The binder covers a largely helical surface of a MarR family transcriptional regulator from Vibrio. Leucines and phenylalanines give this surface hydrophobic patches, bordered by polar side chains, an arginine and loops with exposed backbone.

Target sequence: MKQSRLRDNHKPIYAILWLLERSGGPDKPVPSSTLANLIERSVMTYELNRKNYNRTCRTLVEHGMLARIRDSHNGRVFFNLTDKSREIAEQCFLDVFNMPLEAFLRGE

Starting binder sequence: MMTEEELFEEVDKLTEKFKEAYEKSGIDIDEAIELASEALLEAGLEPLSEKFEKGDPEKAKQILKRALTILLVRLYWPFVELEEEEEEEQ

Co-folded model of the target and the binder:
Amino acid sequence: MKQSRLRDNHKPIYAILWLLERSGGPDKPVPSSTLANLIERSVMTYELNRKNYNRTCRTLVEHGMLARIRDSHNGRVFFNLTDKSREIAEQCFLDVFNMPLEAFLRGE
Amino acid sequence: MMTEEELFEEVDKLTEKFKEAYEKSGIDIDEAIELASEALLEAGLEPLSEKFEKGDPEKAKQILKRALTILLVRLYWPFVELEEEEEEEQ
Repeated sequence: MKQSRLRDNHKPIYAILWLLERSGGPDKPVPSSTLANLIERSVMTYELNRKNYNRTCRTLVEHGMLARIRDSHNGRVFFNLTDKSREIAEQCFLDVFNMPLEAFLRGE
Repeated sequence: MMTEEELFEEVDKLTEKFKEAYEKSGIDIDEAIELASEALLEAGLEPLSEKFEKGDPEKAKQILKRALTILLVRLYWPFVELEEEEEEEQ
């Protein structure tokens, strides 16, 4: 089956960013290294491949699905959702966690 | 045997423990993510393995995934707030 290489690798990225945005607000970009750690420790059952993660993030930025922010002071890279990825973020969250985000946050 | 409610009580305890560790010892968010997730797994895996044997391993896995995710999100936001305050004061 031919599918975009972005489909399976990008859903955890969107799901975690969506959860963070809905719990803490949309103008709080997430450090790339911390996002990878959050994905690995919360949703993955195996070790996250950091080279593949980095490549996926670059591709998503090139396609307008992630916003990349570089802190000019220390060079840290941060990511945020874009309007395009927000359109599918809830479905990606549902696909990753098997429940709607509002139920997830309420403990249902 | 730990119930689902007791697992989320452990989430609350670990959340407070690791917030305190940040404030007192300077543990960073990435260290907190690693250590807190390992602590929750240690506390929860033995009781959840009984549920695996009794017949609903997928439900047990989802409960654990949700508990881990909630723990890590609760740790993440206080760390971000503290970092923002430090940047503003410089």

The 90-residue minibinder engages the target with two helices. On helix 2, D30 hydrogen bonds to target T34 and N37, while I33, E34, S37 and E38 gather around target R41. On helix 3, K65, R66, T69 and I70 cover the area around target F97 and F104, and L72, V73, Y76 and W77 cover target L19, L20 and L38.

All structures and binding effects here are computed rather than measured, so they may be mistaken. Each mutant is built on and compared with the working design, the best one so far.

## Mutant 1: L68Q/T69D/L72N/E84K

L68Q/T69D/L72N/E84K is predicted to be severely damaging, and no reliable binding mode emerges. In the starting binder, T69 rests against target S42, F97 and F104, L72 against target L38 and R41, and E84 pairs with target K28. Burying a charge beside phenylalanines, making a leucine site polar and facing lysine with lysine could each contribute.

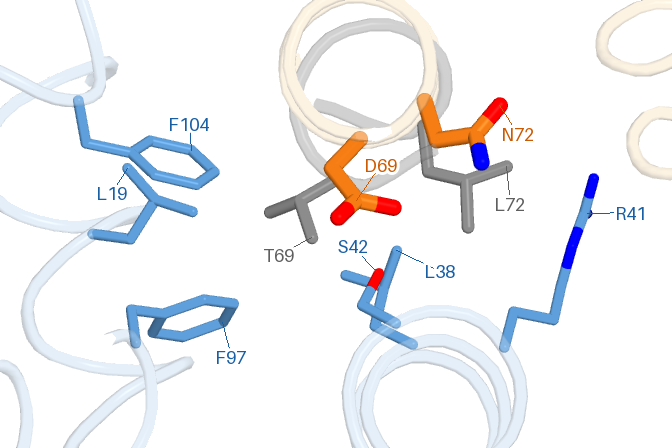
Binder mutations T69D and L72N near target L38, R41, F97 and F104, with old side chains in gray, new ones in orange and target residues in blue. Only one of the repeated predictions is pictured each time, with dashes for its possible hydrogen bonds; only those that persist from model to model count as bonds in the text.

## Mutant 2: D30N/R66Y

D30N/R66Y is predicted to bind much worse, with no convincing placement on the target. Binder D30 hydrogen bonds to target T34 and N37, and neutral asparagine may be a poorer acceptor. Binder R66 lies along target F104 and G107 and bonds to the F104 backbone, an arrangement that a rigid tyrosine ring might not reproduce.

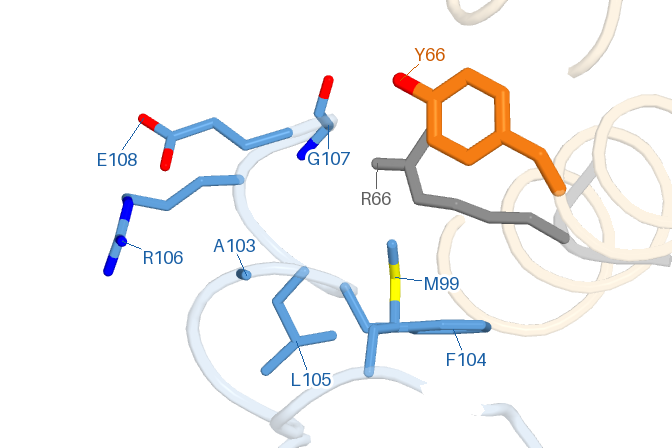
Binder R66Y, laid onto the working design's pose, near target M99, F104 and G107.

## Mutant 3: Y22K/E34L

With Y22K/E34L, predicted binding is greatly improved. The contacts do not explain why. Binder position 22, on helix 1, has no consistent target contact as either residue, and E34L trades packing and a salt bridge with target R41 for a glancing contact. An indirect effect on the binder's own helices is possible. Both mutations enter the working design.

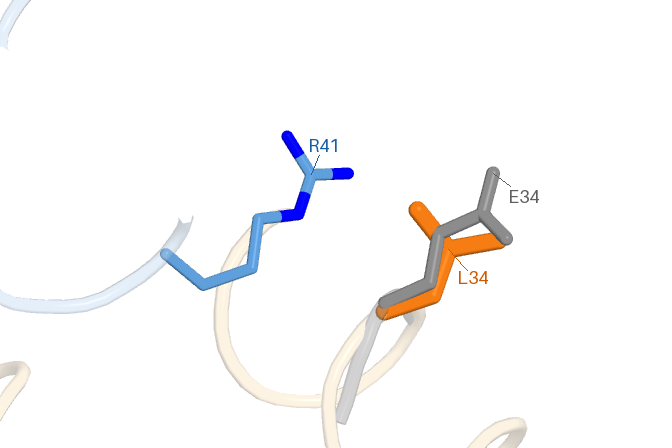
Binder E34L beside target R41.

## Mutant 4: D30E/S37T

D30E/S37T is predicted to weaken binding sharply, leaving the pose uncertain. Both mutations conserve chemistry, but hydrogen bonds also depend on geometry. Glutamate may overshoot target T34 and N37, the partners of binder D30, while threonine's extra methyl could disturb the packing and hydrogen bond between binder S37 and target R41.

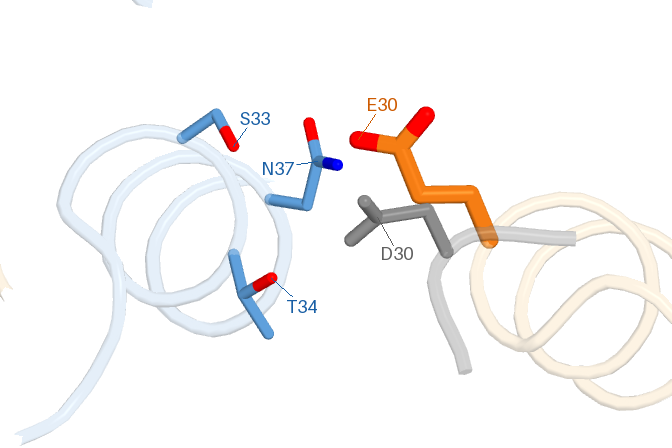
Binder D30E, overlaid on the working design's pose, near target S33, T34 and N37.

## Mutant 5: I33M/E38F/T69Q/Y76E

Predicted binding of I33M/E38F/T69Q/Y76E is greatly reduced, and no dependable complex forms in the prediction. E38F removes the acid that pairs with target R41, and Y76E puts a charge where a ring covers target L20, V30, T34 and L38. The binder's packed I33 and T69 also change shape, so no single cause stands out.

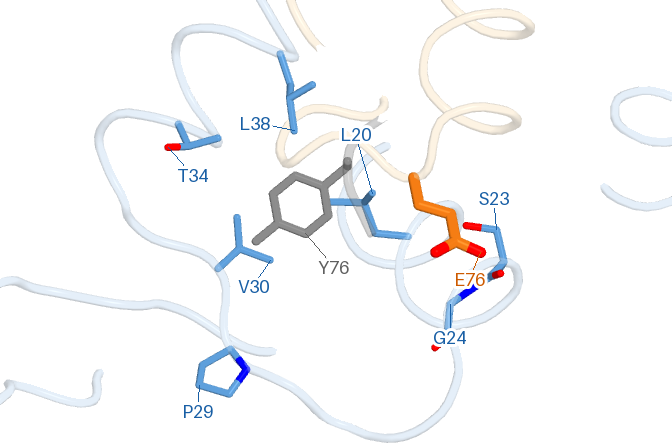
Binder Y76E, placed on the working design's pose, near target L20, V30, T34 and L38.

## Mutant 6: E4K/R66K/L68A/Y76A

E4K/R66K/L68A/Y76A is predicted to be highly damaging, with no trustworthy pose. Binder E4 and L68 only graze the target, making the other two sites likelier causes. Alanine cannot fill the space that binder Y76 occupies against target L20 and L38. Lysine keeps the charge of binder R66 but may fit differently against target M99, F104 and G107.

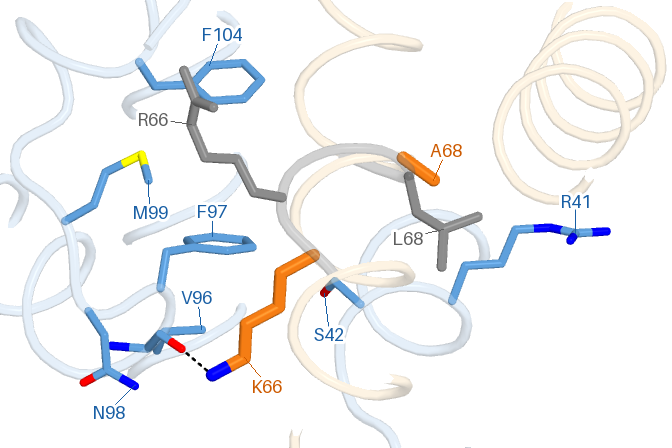
Binder R66K and L68A near target R41, S42, F97, M99 and F104.

## Mutant 7: D30L/L34E/R66M/T69F

D30L/L34E/R66M/T69F is predicted to bind far worse, and its new contacts cannot be assigned. The leucine and methionine side chains lack the hydrogen bonding groups of binder D30 and R66, and phenylalanine may be too bulky for the spot T69 holds beside target F97 and F104. Returning glutamate to binder position 34 does not rescue the combination.

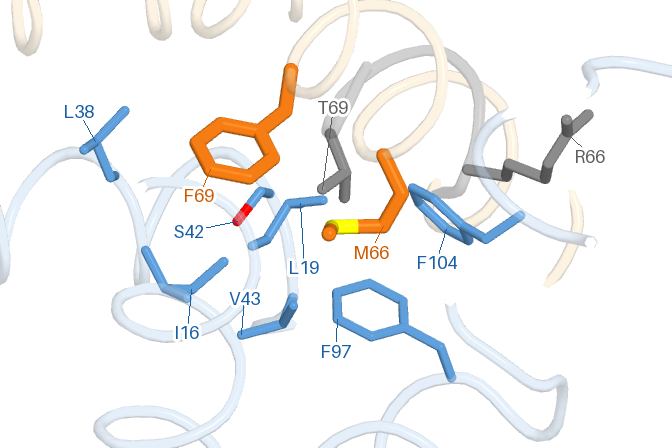
Binder R66M and T69F, laid onto the working design's pose, near target S42, F97 and F104.

## Mutant 8: I29F/L34I

I29F/L34I is predicted to weaken binding substantially. Binder F29 keeps the isoleucine's contact with target T34 and adds target L38, while I34 brushes target R41 as leucine does. Elsewhere, however, binder S37 stops packing against that arginine and E38 loses its salt bridge to it. Helix 2 may shift, so that a local gain costs contacts further along.

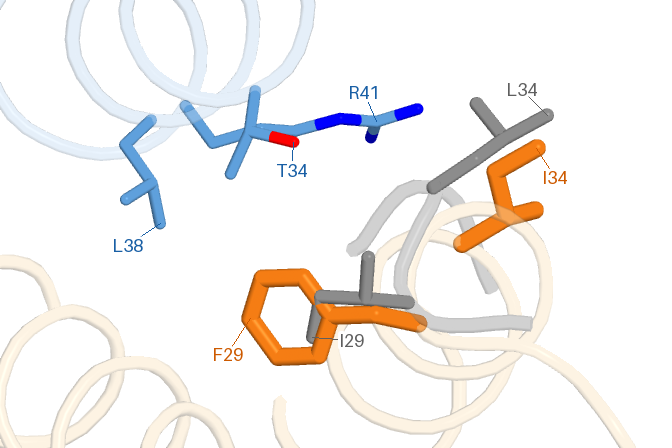
Binder I29F and L34I with target T34, L38 and R41.

## Mutant 9: S37A/K65V/R66E/L68K

For S37A/K65V/R66E/L68K, predicted binding is strongly reduced and no clear pose appears. S37A removes the hydroxyl available to bond with target R41, and L68K brings a positive charge near that arginine. R66E shortens and reverses the charge of a side chain lying on target F104, while K65V introduces a residue less suited to helices. Any of these could matter.

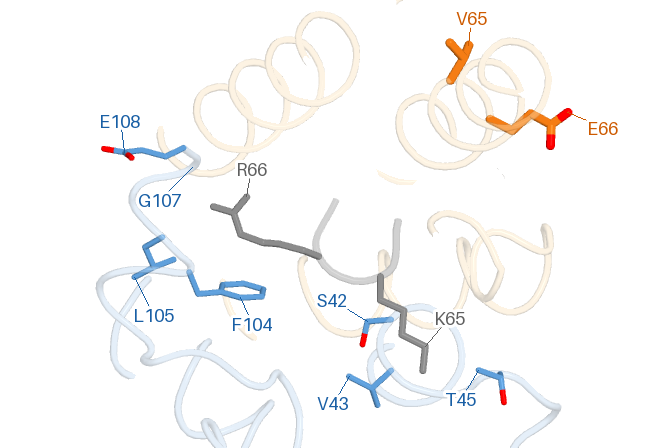
Binder R66E and K65V, overlaid on the working design's pose, near target V43, T45, F104 and E108.

## Mutant 10: E38D/K61F

E38D/K61F is predicted to be tolerated, with binding about the same. The shorter aspartate still forms a salt bridge with target R41, suggesting that binder position 38 has some freedom in length. Neither lysine nor phenylalanine at binder position 61 makes lasting contact here. The mutations are not carried forward.

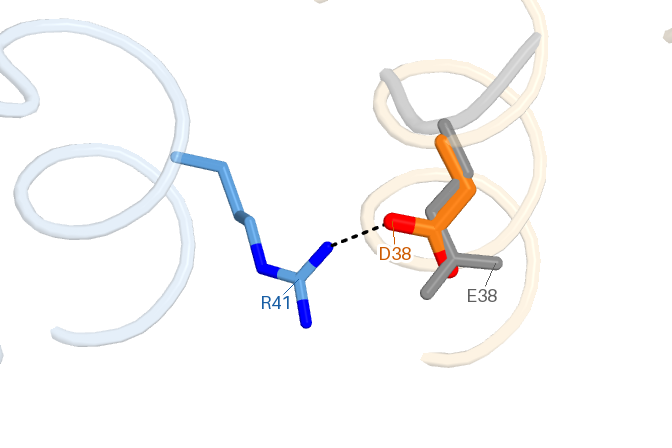
Binder E38D beside target R41.

## Mutant 11: D30E/T69H

D30E/T69H is predicted to bind much worse, without a well-defined pose. Lengthening binder D30 may again misalign its hydrogen bonds to target T34 and N37. Histidine also brings a larger polar ring to the place where binder T69 sits among target S42, F97 and F104.

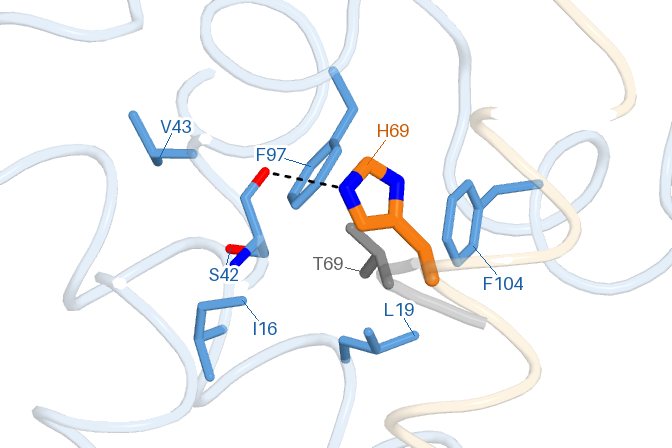
Binder T69H near target L19, S42, F97 and F104.

## Mutant 12: L34E/A43K

With L34E/A43K, predicted binding is essentially unchanged. Binder E34 regains its packing and salt bridge with target R41, while position 43 has no regular target contact before or after. That bridge seems to add little, perhaps because binder E38 already pairs with the arginine. The result hints that Y22K matters in mutant 3, though A43K clouds the comparison. The working design stays as it is.

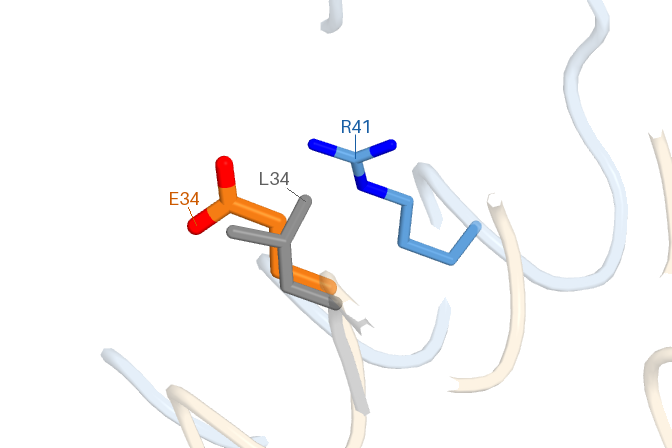
Binder L34E beside target R41.

## Mutant 13: E4D/D30E/R66K/T69S

E4D/D30E/R66K/T69S is predicted to be very damaging, and the binder finds no reliable placement. Every mutation stays within its chemical family, yet together they alter the reach toward target T34 and N37 and the packing around target F104. D30E also appears in mutants 4 and 11, which makes it a suspect, although it is never tested alone.

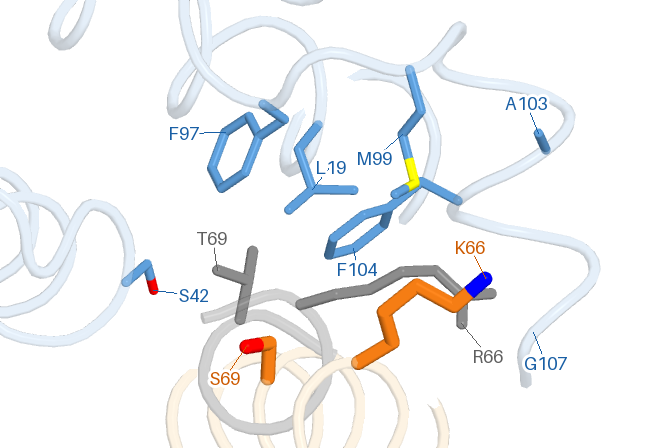
Binder R66K and T69S near target S42, F97, M99 and F104.

## Mutant 14: D30S/I33A/Q62T/R66H

D30S/I33A/Q62T/R66H is predicted to weaken binding greatly, leaving no credible pose. Shrinking binder D30 and I33 probably strips helix 2 of hydrogen bonds and of packing against target N37, L38 and R41. Histidine lacks the reach of binder R66, whereas binder Q62, which only skims target N98, has little contact to lose.

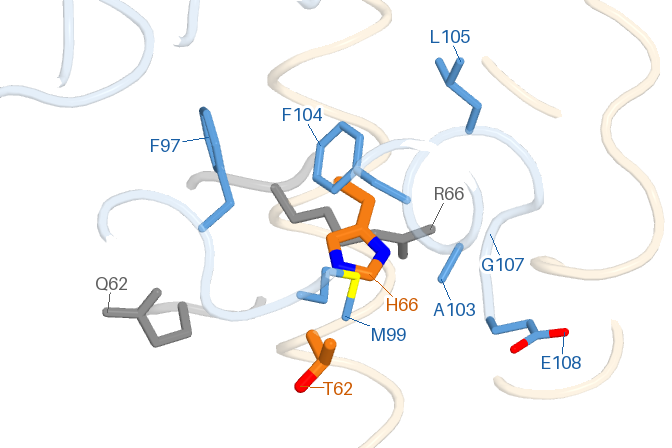
Binder R66H and Q62T near target F97, M99, F104 and G107.

## Mutant 15: I29H/T69F

Predicted binding is far lower for I29H/T69F, and the complex is poorly defined. Histidine replaces the binder's aliphatic contact with target T34 by a polar ring. Phenylalanine at binder position 69 would match target F97 and F104 chemically, but there may be too little room for it.

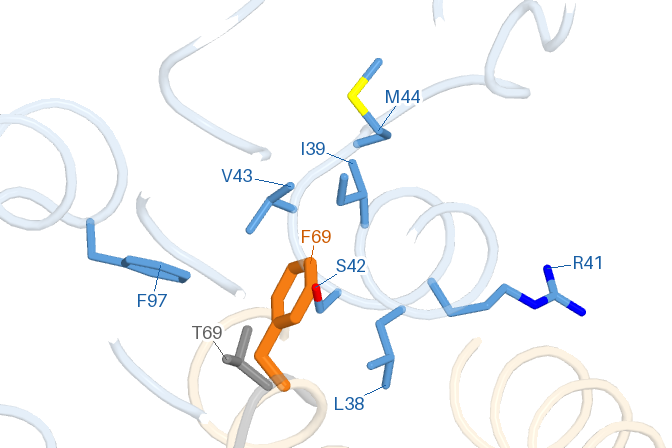
Binder T69F, placed on the working design's pose, near target L38, S42, V43 and F97.

## Mutant 16: E38K/T69I

E38K/T69I is predicted to bind far worse, again with no settled pose. E38K replaces the salt bridge to target R41 with a likely repulsion, unlike the charge-preserving E38D. Isoleucine is more hydrophobic than binder T69 but also larger, and could crowd target S42, F97 and F104.

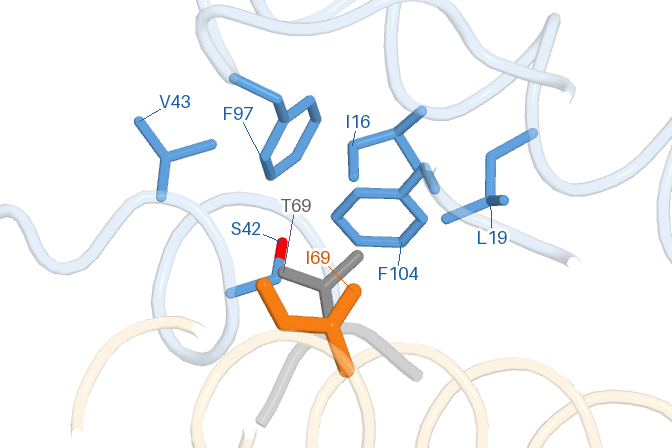
Binder T69I near target L19, S42, F97 and F104.

## Mutant 17: K65Q/R66N/T69A/I70L

K65Q/R66N/T69A/I70L is predicted to be advantageous. Where binder K65 makes only marginal contact, Q65 nestles against target V43, M44 and F97 and hydrogen bonds to the backbone of target M44, T45 and V96. Binder N66 bonds to the backbone of target F97 instead of F104 and touches both residues. Binder A69 keeps both phenylalanine contacts but gives up target S42, and L70 stays on target F104.

Binder K61 and Q62 gain contacts with target M44 and F97, respectively, while packing is lost between binder S37 and target R41 and between binder Y76 and target V30. Smaller side chains may let this part of helix 3 settle closer, but the credit belongs to the group. All four mutations are kept.

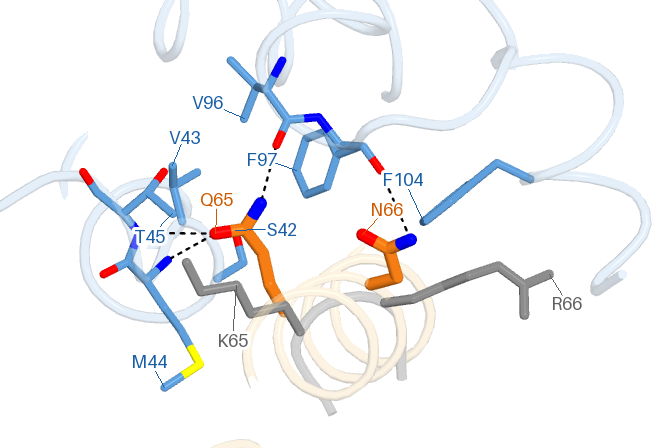
Binder K65Q and R66N with target V43, M44, T45, V96, F97 and F104.

## What this target wants from a binder

The best design overall carries Y22K/E34L/K65Q/R66N/T69A/I70L. It has a confidently modelled interface and is predicted to bind far better than the starting binder.

Final sequence: MMTEEELFEEVDKLTEKFKEAKEKSGIDIDEAILLASEALLEAGLEPLSEKFEKGDPEKAKQILQNALALLLVRLYWPFVELEEEEEEEQ

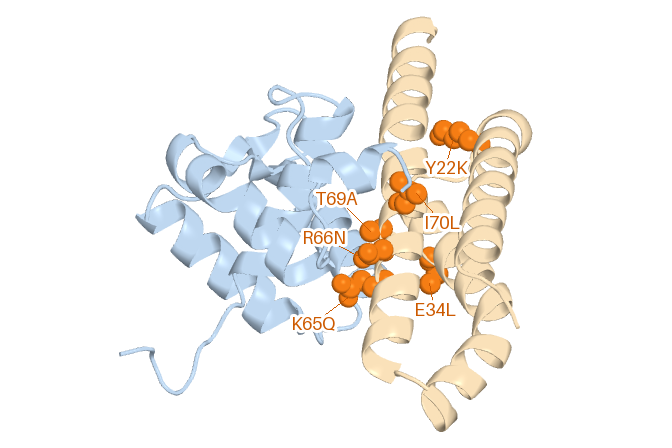
The final complex, with the target in pale blue, the binder in pale orange and side chains that differ from the start as orange spheres.

Because every mutant combines mutations, preferences at single positions are inferences. On binder helix 2, the predictions favor aspartate at 30 for target T34 and N37. Around target R41, they favor isoleucine at 33, serine at 37 and either acid at 38, while position 34 accepts leucine or glutamate.

On helix 3, they favor neutral amides at 62, 65 and 66 to bond with the target's backbone, together with a small residue at 69 and an aliphatic one at 70 against its phenylalanine patch. Binder K61, L64 and L68 surround target M44. The binder's hydrophobic L72 and V73 and aromatic Y76 and W77 cover the leucine patch, and its E84 pairs with target K28.

The predictions argue against combinations that replace binder D30, put bulk or charge at 69, introduce rings at 29, remove the acid at 38 or strip the ring from 76. Chemical similarity alone is a poor guide on this surface, where the length and shape of a side chain appear to matter as much as its class.